# Designing a minibinder against a bacterial SRPBCC family protein

The target was a bacterial SRPBCC family protein, with the sequence: MATIHFNQITMSTPEHFVAALTDFGPGHSEVFGNSADSYLKVHDQGVDWADVTEGSRGIWERLDYCWLDPNRIVVRTIDSNVWGGHSGHAYTFTRRPEGMTEIDYVVVREGRNVKGRVLALILGTVGKGFLRRAFENAVRAIEARHDDTSSLRHADGHDGVGQGTTSGLKS

The starting binder was: DEDDEEEEAFLAFLIALGKDDDALDRFLDAADDDALSEEVRREIREFFRRMYAYYESNGGKFTVDDFWDFFLD

Predicted structure:
Amino acid sequence: MATIHFNQITMSTPEHFVAALTDFGPGHSEVFGNSADSYLKVHDQGVDWADVTEGSRGIWERLDYCWLDPNRIVVRTIDSNVWGGHSGHAYTFTRRPEGMTEIDYVVVREGRNVKGRVLALILGTVGKGFLRRAFENAVRAIEARHDDTSSLRHADGHDGVGQGTTSGLKS
Amino acid sequence: DEDDEEEEAFLAFLIALGKDDDALDRFLDAADDDALSEEVRREIREFFRRMYAYYESNGGKFTVDDFWDFFLD
């Protein structure tokens, strides 16, 4: 089992991050996926939850998203071909005094089979750099949308349409 | 290119674990707070040995695509 923590400061708000990460509309995997075979399928969703399947490179997982707390997104892996047990990830957003947001991102990977155990071992050690880069790229993509629509464009509205990949940080 | 160099180093490290059982054992000893069972250790050793054999059969070439082809098969 691997537990991986990332922390980053951003100029965007928790509201913008939650909106981006939970927008499962068309093109979601094209924006946040790094593979031509990346996909996302929405089975059901409500105001503050979603049931989706996401996959890339032959690895898939069915995910239970929950954001009842407006400063937190919890994503649980409920089925997968490699991940089991307590696998999932979570975002926690903390407002900072200068209008900044601190993001705490936790990934848990528990292998259900040999392939999952090897992949978790790799991700928890030498693969952390790839996960960090994917996390940083997602944050930057969301920041770019925020800069277009809220902080730099208050007088001239612009529709920022970006899809957050909430579990697209796969290696 | 920085991404290419990082990928090459990562893949070379994985291949080295398949080539050297002592290196793999040291890596496993360092990698988890919980002791891995002997059965799980054998499974991981076999996985890395098979990966090294795949690398050799591929003419000593091993890209990210080669890794995923091996991993998923």

All structures and outcomes below were predicted computationally, and none was confirmed by experiment.

## Round 1: Phe27Trp

As far as predicted binding went, Phe27Trp was beneficial. In the binder's second helix, Phe27 had rested against the target's Leu121 and Thr125. Tryptophan kept Leu121, reached Ile122 and formed a hydrogen bond with Thr125. Its larger ring carries an NH donor, which probably suited this meeting of greasy side chains and a hydroxyl group. Neighbouring contacts also shifted, and binder Glu43 lost a salt bridge to target Arg117. This design became the parent, the basis for further mutations.

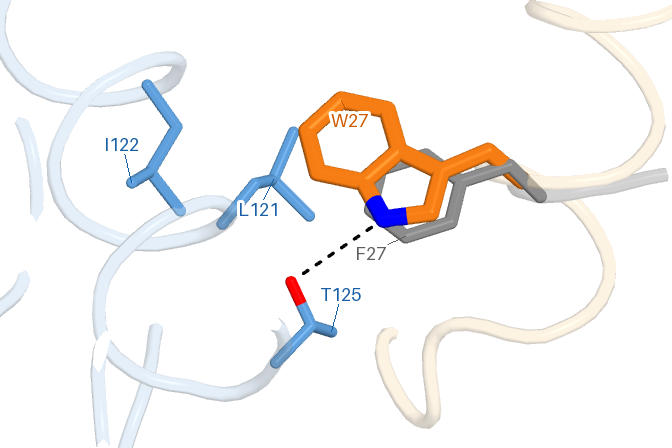
Phe27Trp with target Leu121, Ile122 and Thr125, showing the old side chain in gray, the new one in orange and target residues in blue. Throughout, dashed lines are the polar contacts of just the one model drawn; some don't hold up in repeat predictions, and the text doesn't count them.

## Round 2: Phe13Met

Phe13Met weakened predicted binding and was discarded. Both residues, in the binder's first helix, touched the target's Val126, so the contacts alone did not explain the loss. A rigid ring may have covered the valine better than a flexible chain.

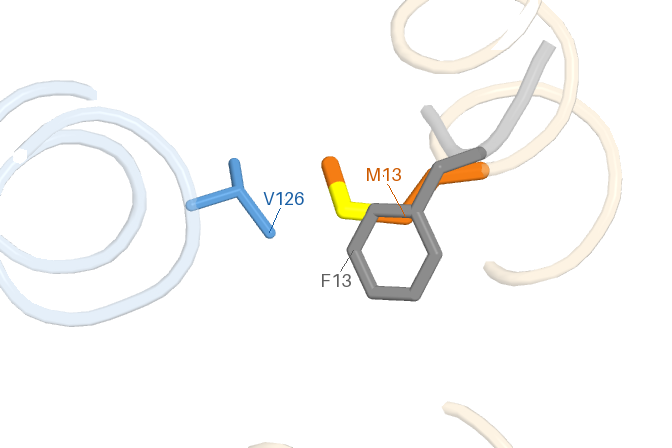
Phe13Met with target Val126.

## Round 3: Asp33Thr

For Asp33Thr, the model indicated essentially unaltered binding. In a binder loop, aspartate had only grazed the target's Met1, whereas threonine leaned against target Leu121. The new contact brought no clear benefit, and the parent kept Asp33.

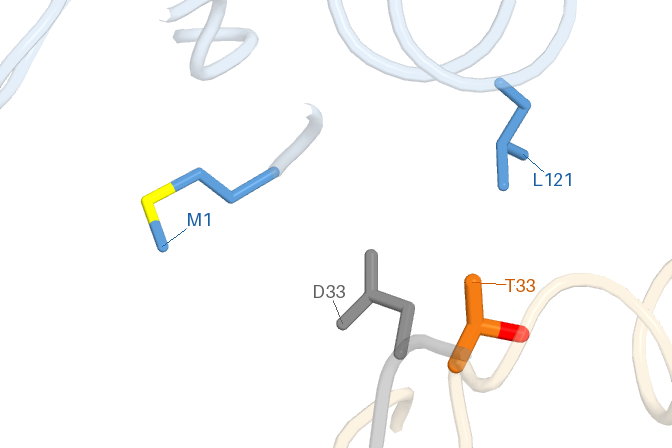
Asp33Thr with target Met1 and Leu121.

## Round 4: Asp65Glu

Predicted affinity following Asp65Glu stayed near that of the parent. Asp65, in the binder's fourth helix, had formed a salt bridge with the target's Arg57, which the longer glutamate scarcely reached. That ion pair apparently contributed little, perhaps because water competes well for charged groups. Asp65 stayed.

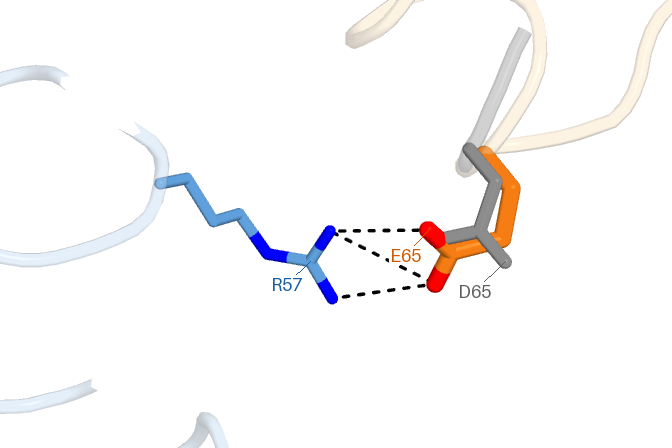
Asp65Glu with target Arg57.

## Round 5: Phe71Met

With Phe71Met, modelled binding suffered. Near the end of the binder's fourth helix, Phe71 had touched the target's Ile59, Lys115 and Leu119, with a backbone hydrogen bond to Lys115. Methionine preserved all of this except the Ile59 contact. Binder Phe47 and Phe67 picked up contacts, but these apparently could not replace a broad ring spanning the target's strand and helix. Phe71 was retained.

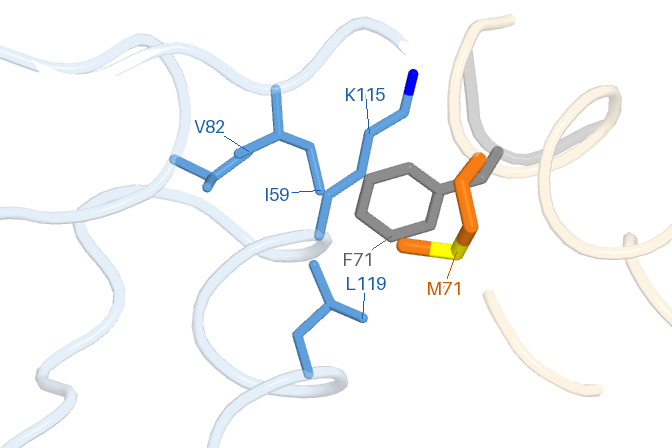
Phe71Met with target Ile59, Val82, Lys115 and Leu119.

## Round 6: Leu72Asn

Predicted binding improved with Leu72Asn. The leucine, also in the binder's fourth helix, had lain against the target's loop residues Arg57 and Gly58. Asparagine instead made a hydrogen bond to the backbone of Arg57. A loop with an accessible backbone plausibly offered more to a small amide than to a hydrocarbon. The mutation joined Trp27 in the new parent.

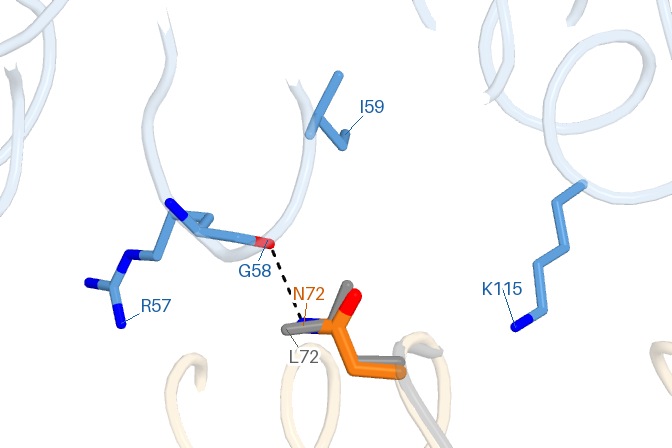
Leu72Asn with target Arg57, Gly58, Ile59 and Lys115.

## Round 7: Glu43Trp

Glu43Trp was detrimental to predicted binding. Glu43, in the binder's third helix, had touched the target's Val114, and tryptophan extended this to Lys115 and Val118. Although the first helix also gained contacts, binder Phe47, Phe48 and Phe71 lost theirs with target Val114, Val118 and Val82, respectively. The bulky ring seemed to compete with neighbours that already covered this surface, and it was not kept.

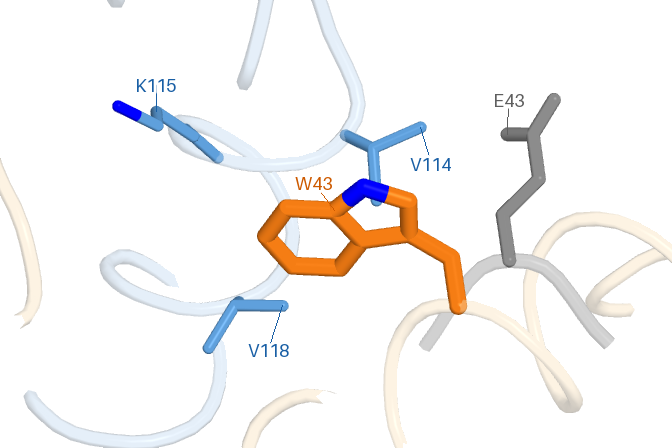
Glu43Trp with target Val114, Lys115 and Val118.

## Round 8: Leu14Gln, Glu43Arg and Phe47Leu

Together, Leu14Gln, Glu43Arg and Phe47Leu greatly weakened predicted binding. In the binder's first helix, Gln14 still touched the target's Ile122, but placed a polar amide against hydrocarbon. In the third, Arg43 kept the contact with target Val114, while Leu47 lost Val114 and only brushed Val118, both of which Phe47 had covered. Binder Phe71 also lost target Ile59 and Val82. Poorer hydrophobic coverage was a plausible cause, though no single mutation could be blamed. All three were dropped.

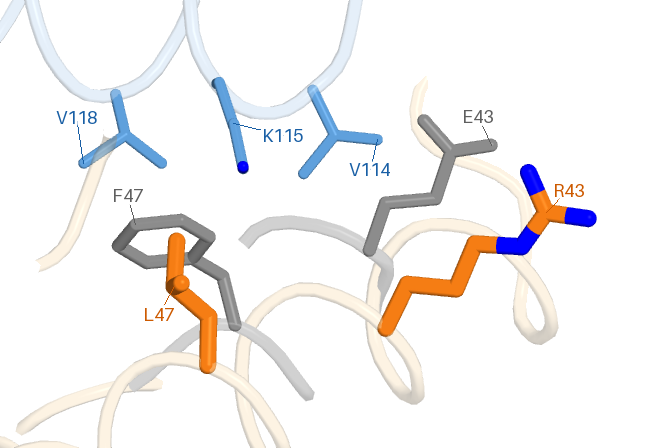
Phe47Leu and Glu43Arg with target Val114, Lys115 and Val118.

## Round 9: Asp3Leu

The prediction for Asp3Leu was about the same binding as before. At the start of the binder's first helix, Asp3 had no persistent partner in the parent, while leucine settled against the target's Phe130 and Arg133. This added contact was not sufficient by itself, and the parent stood.

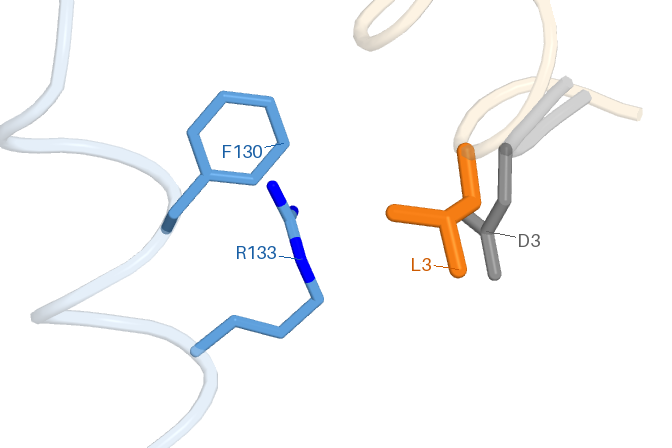
Asp3Leu with target Phe130 and Arg133.

## Round 10: Asp3Leu, Phe10Ile and Val40Glu

Relative to the parent, predicted affinity increased following Asp3Leu, Phe10Ile and Val40Glu. Leu3 now touched the target's Asn34, Phe130, Arg133 and Ala134. Further along the binder's first helix, Ile10 kept only target Val126, giving up the contacts Phe10 had made with Ile122 and Phe130. In the third helix, Val40 had hardly met target Arg117, whereas Glu40 lay alongside it and formed a salt bridge.

The new charge pair may have helped, and the smaller Ile10 may have let Leu3 sit closer. Since Asp3Leu alone had been neutral, at least one companion appeared necessary, but their shares were unresolved. All three entered the parent.

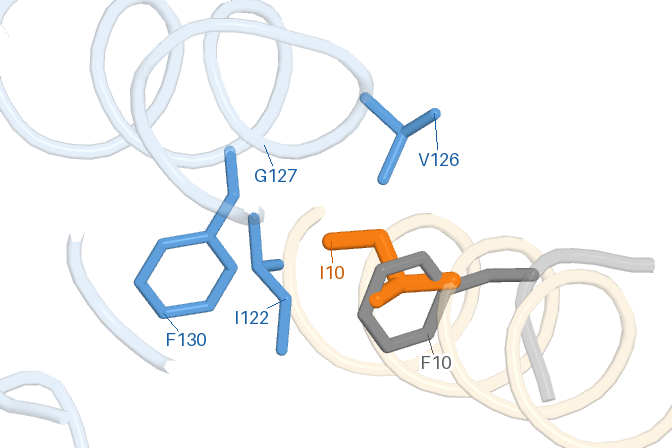
Phe10Ile with target Ile122, Val126, Gly127 and Phe130.

## Round 11: Trp27Arg, Leu36Pro and Glu40Ala

On combining Trp27Arg, Leu36Pro and Glu40Ala, modelled binding suffered severely. Binder Arg27 made only glancing contact with the target's Leu121 and Thr125, losing both Ile122 and the hydrogen bond. Ala40 still touched target Arg117 but had no charge to pair with it. In the binder's loop, Pro36 remained marginal to the interface, like Leu36, though proline could have constrained the backbone. The loss of the ring fitted the lesson of round 1, but the effects could not be separated. The set was rejected.

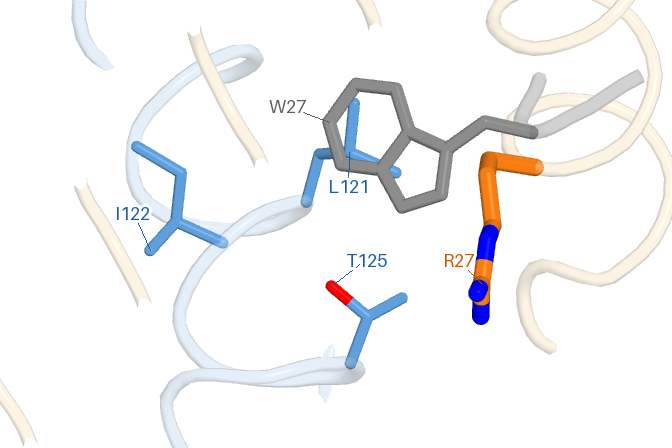
Trp27Arg with target Leu121, Ile122 and Thr125.

## Round 12: Glu7Leu

Predicted binding held with Glu7Leu. Both side chains, in the binder's first helix, touched the target's Phe130. Glutamate's methylene groups may already have supplied what this contact needed, leaving little for leucine to add. Glu7 remained.

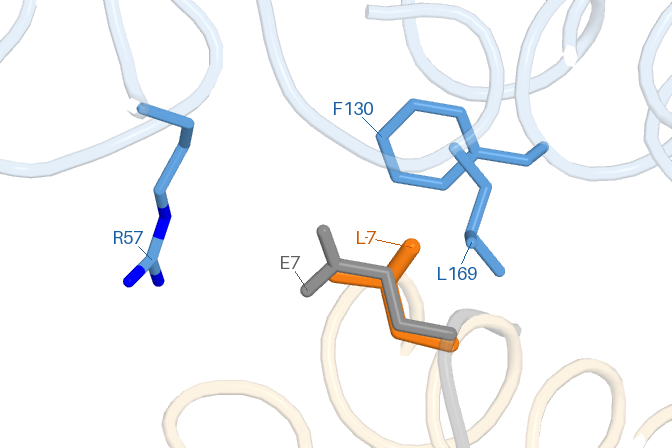
Glu7Leu with target Arg57, Phe130 and Leu169.

## Round 13: Glu43Lys

For predicted binding, Glu43Lys was neutral. In this parent, binder Glu43 touched the target's Val114 and again formed a salt bridge with Arg117. Lysine kept Val114 but lost the bridge, and binder Glu40 no longer lay as closely along Arg117. Read alongside round 7, this suggested that position 43 tolerated charge reversal better than a bulky ring. The parent kept glutamate.

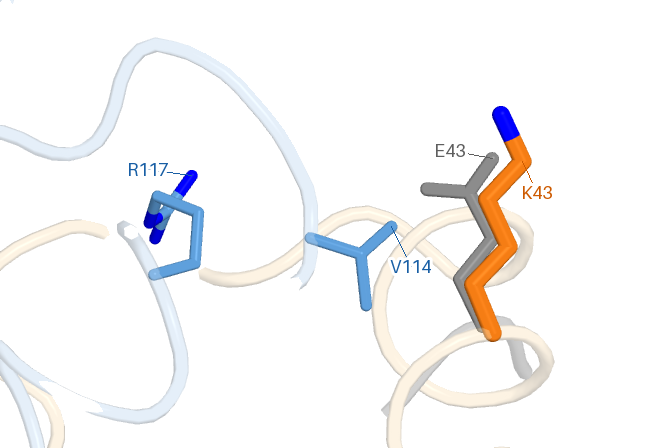
Glu43Lys with target Val114 and Arg117.

## Round 14: Asp34Glu

Asp34Glu left predicted binding essentially unchanged. The binder's loop aspartate had made a hydrogen bond to the backbone of target Met1, while glutamate found no lasting partner. Elsewhere, binder Glu2 came to touch target Arg133. The bond to the target's terminus appeared dispensable, and the mutation was not adopted.

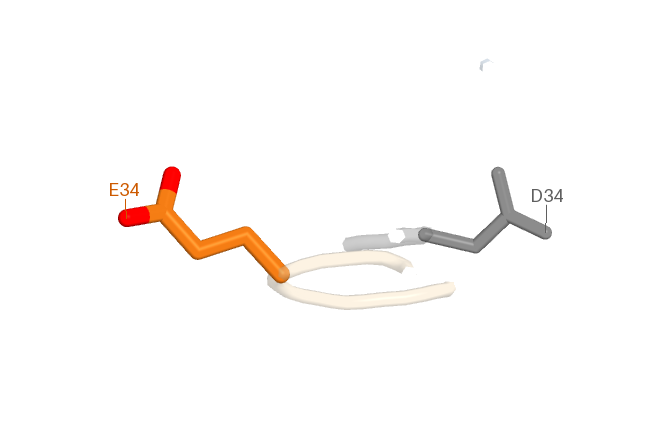
Asp34Glu, with the old binder laid onto the new pose and no target residue close enough to draw.

## Round 15: Glu7Gln

The model gave Glu7Gln about the same binding as the parent. Glutamine removed the charge at binder position 7 and preserved the contact with target Phe130. Acid, amide and hydrocarbon had now performed alike here, suggesting a permissive position. Glu7 was again retained.

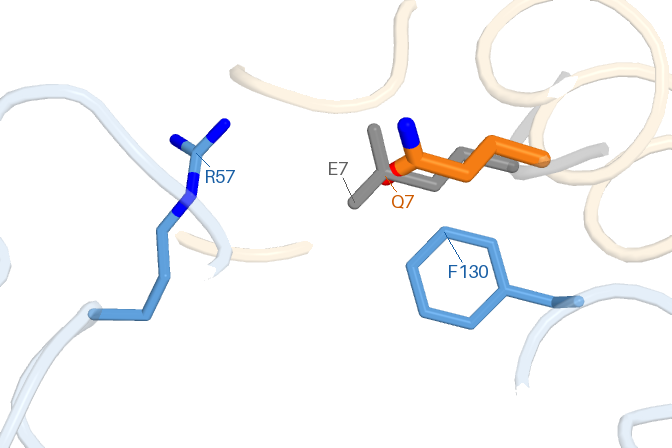
Glu7Gln with target Arg57 and Phe130.

## Round 16: Ile10Phe, Trp27Tyr and Leu36Tyr

Following Ile10Phe, Trp27Tyr and Leu36Tyr, predicted affinity decreased from that of the parent. Binder Phe10 regained the target's Ile122 and Phe130, while binder Leu3 lost Phe130, hinting that the two competed for it. Tyr27 kept target Leu121 and the hydrogen bond to Thr125 but did not reach Ile122. Tyr36, in the loop, only skimmed Leu121. Either crowding near Phe130 or the smaller ring at position 27 could have contributed, and none of the mutations was kept.

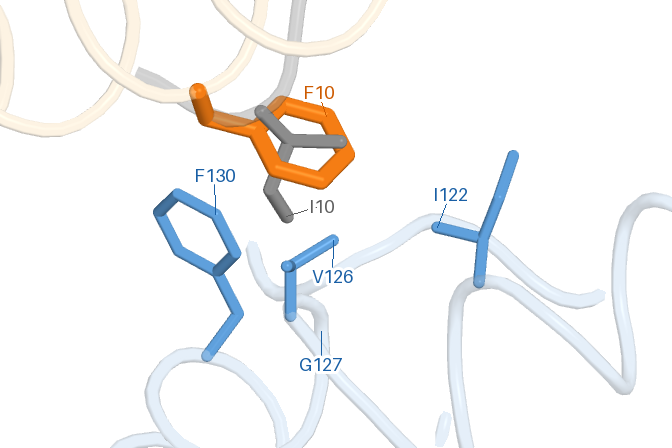
Ile10Phe with target Ile122, Val126, Gly127 and Phe130.

## The resulting design

The best design came from round 10 and carried Asp3Leu, Phe10Ile, Phe27Trp, Val40Glu and Leu72Asn. It was predicted to bind far better than the starting binder, with a confidently modelled interface.

Its sequence was: DELDEEEEAILAFLIALGKDDDALDRWLDAADDDALSEEERREIREFFRRMYAYYESNGGKFTVDDFWDFFND

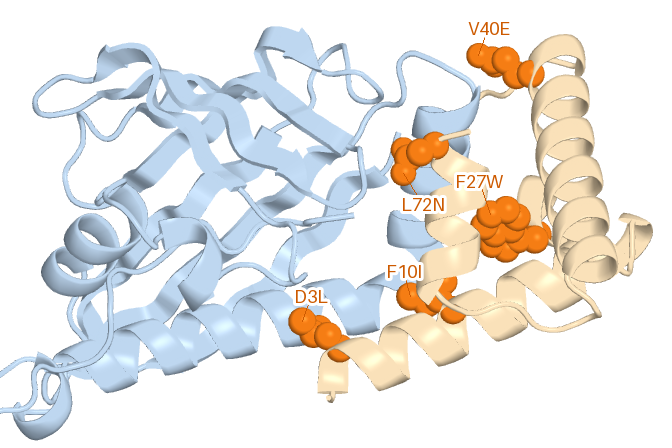
The whole final complex, with the target in pale blue, the binder in pale orange and side chains that differ from the start as orange spheres.

## What this target wanted from a binder

The predictions favored hydrophobic coverage of the target's helical surface from Val114 to Phe130. Binder Trp27 covered target Leu121 and Ile122 while hydrogen bonding to Thr125, and aromatic rings did better than methionine at binder positions 13 and 71. Binder Leu14 met target Ile122, and binder Ile44, Phe47 and Phe48 surrounded target Val118. Binder Trp68, never varied, joined Phe71 against target Ile59 and Leu119.

Around this core, the predictions favored a small amide at binder position 72, bonded to the backbone of target Arg57. They also favored, as a set, binder Leu3 beside target Phe130, the compact Ile10 against target Val126 and the acidic Glu40 opposite target Arg117. Binder positions 7, 33, 34 and 65 tolerated the substitutions tried.

The changes to avoid, by these predictions, were a bulky ring at binder position 43 and combinations that put polar or smaller side chains into the hydrophobic core at positions 14, 27 and 47. Extra contacts did not reliably improve modelled binding, particularly when neighbouring residues lost their own.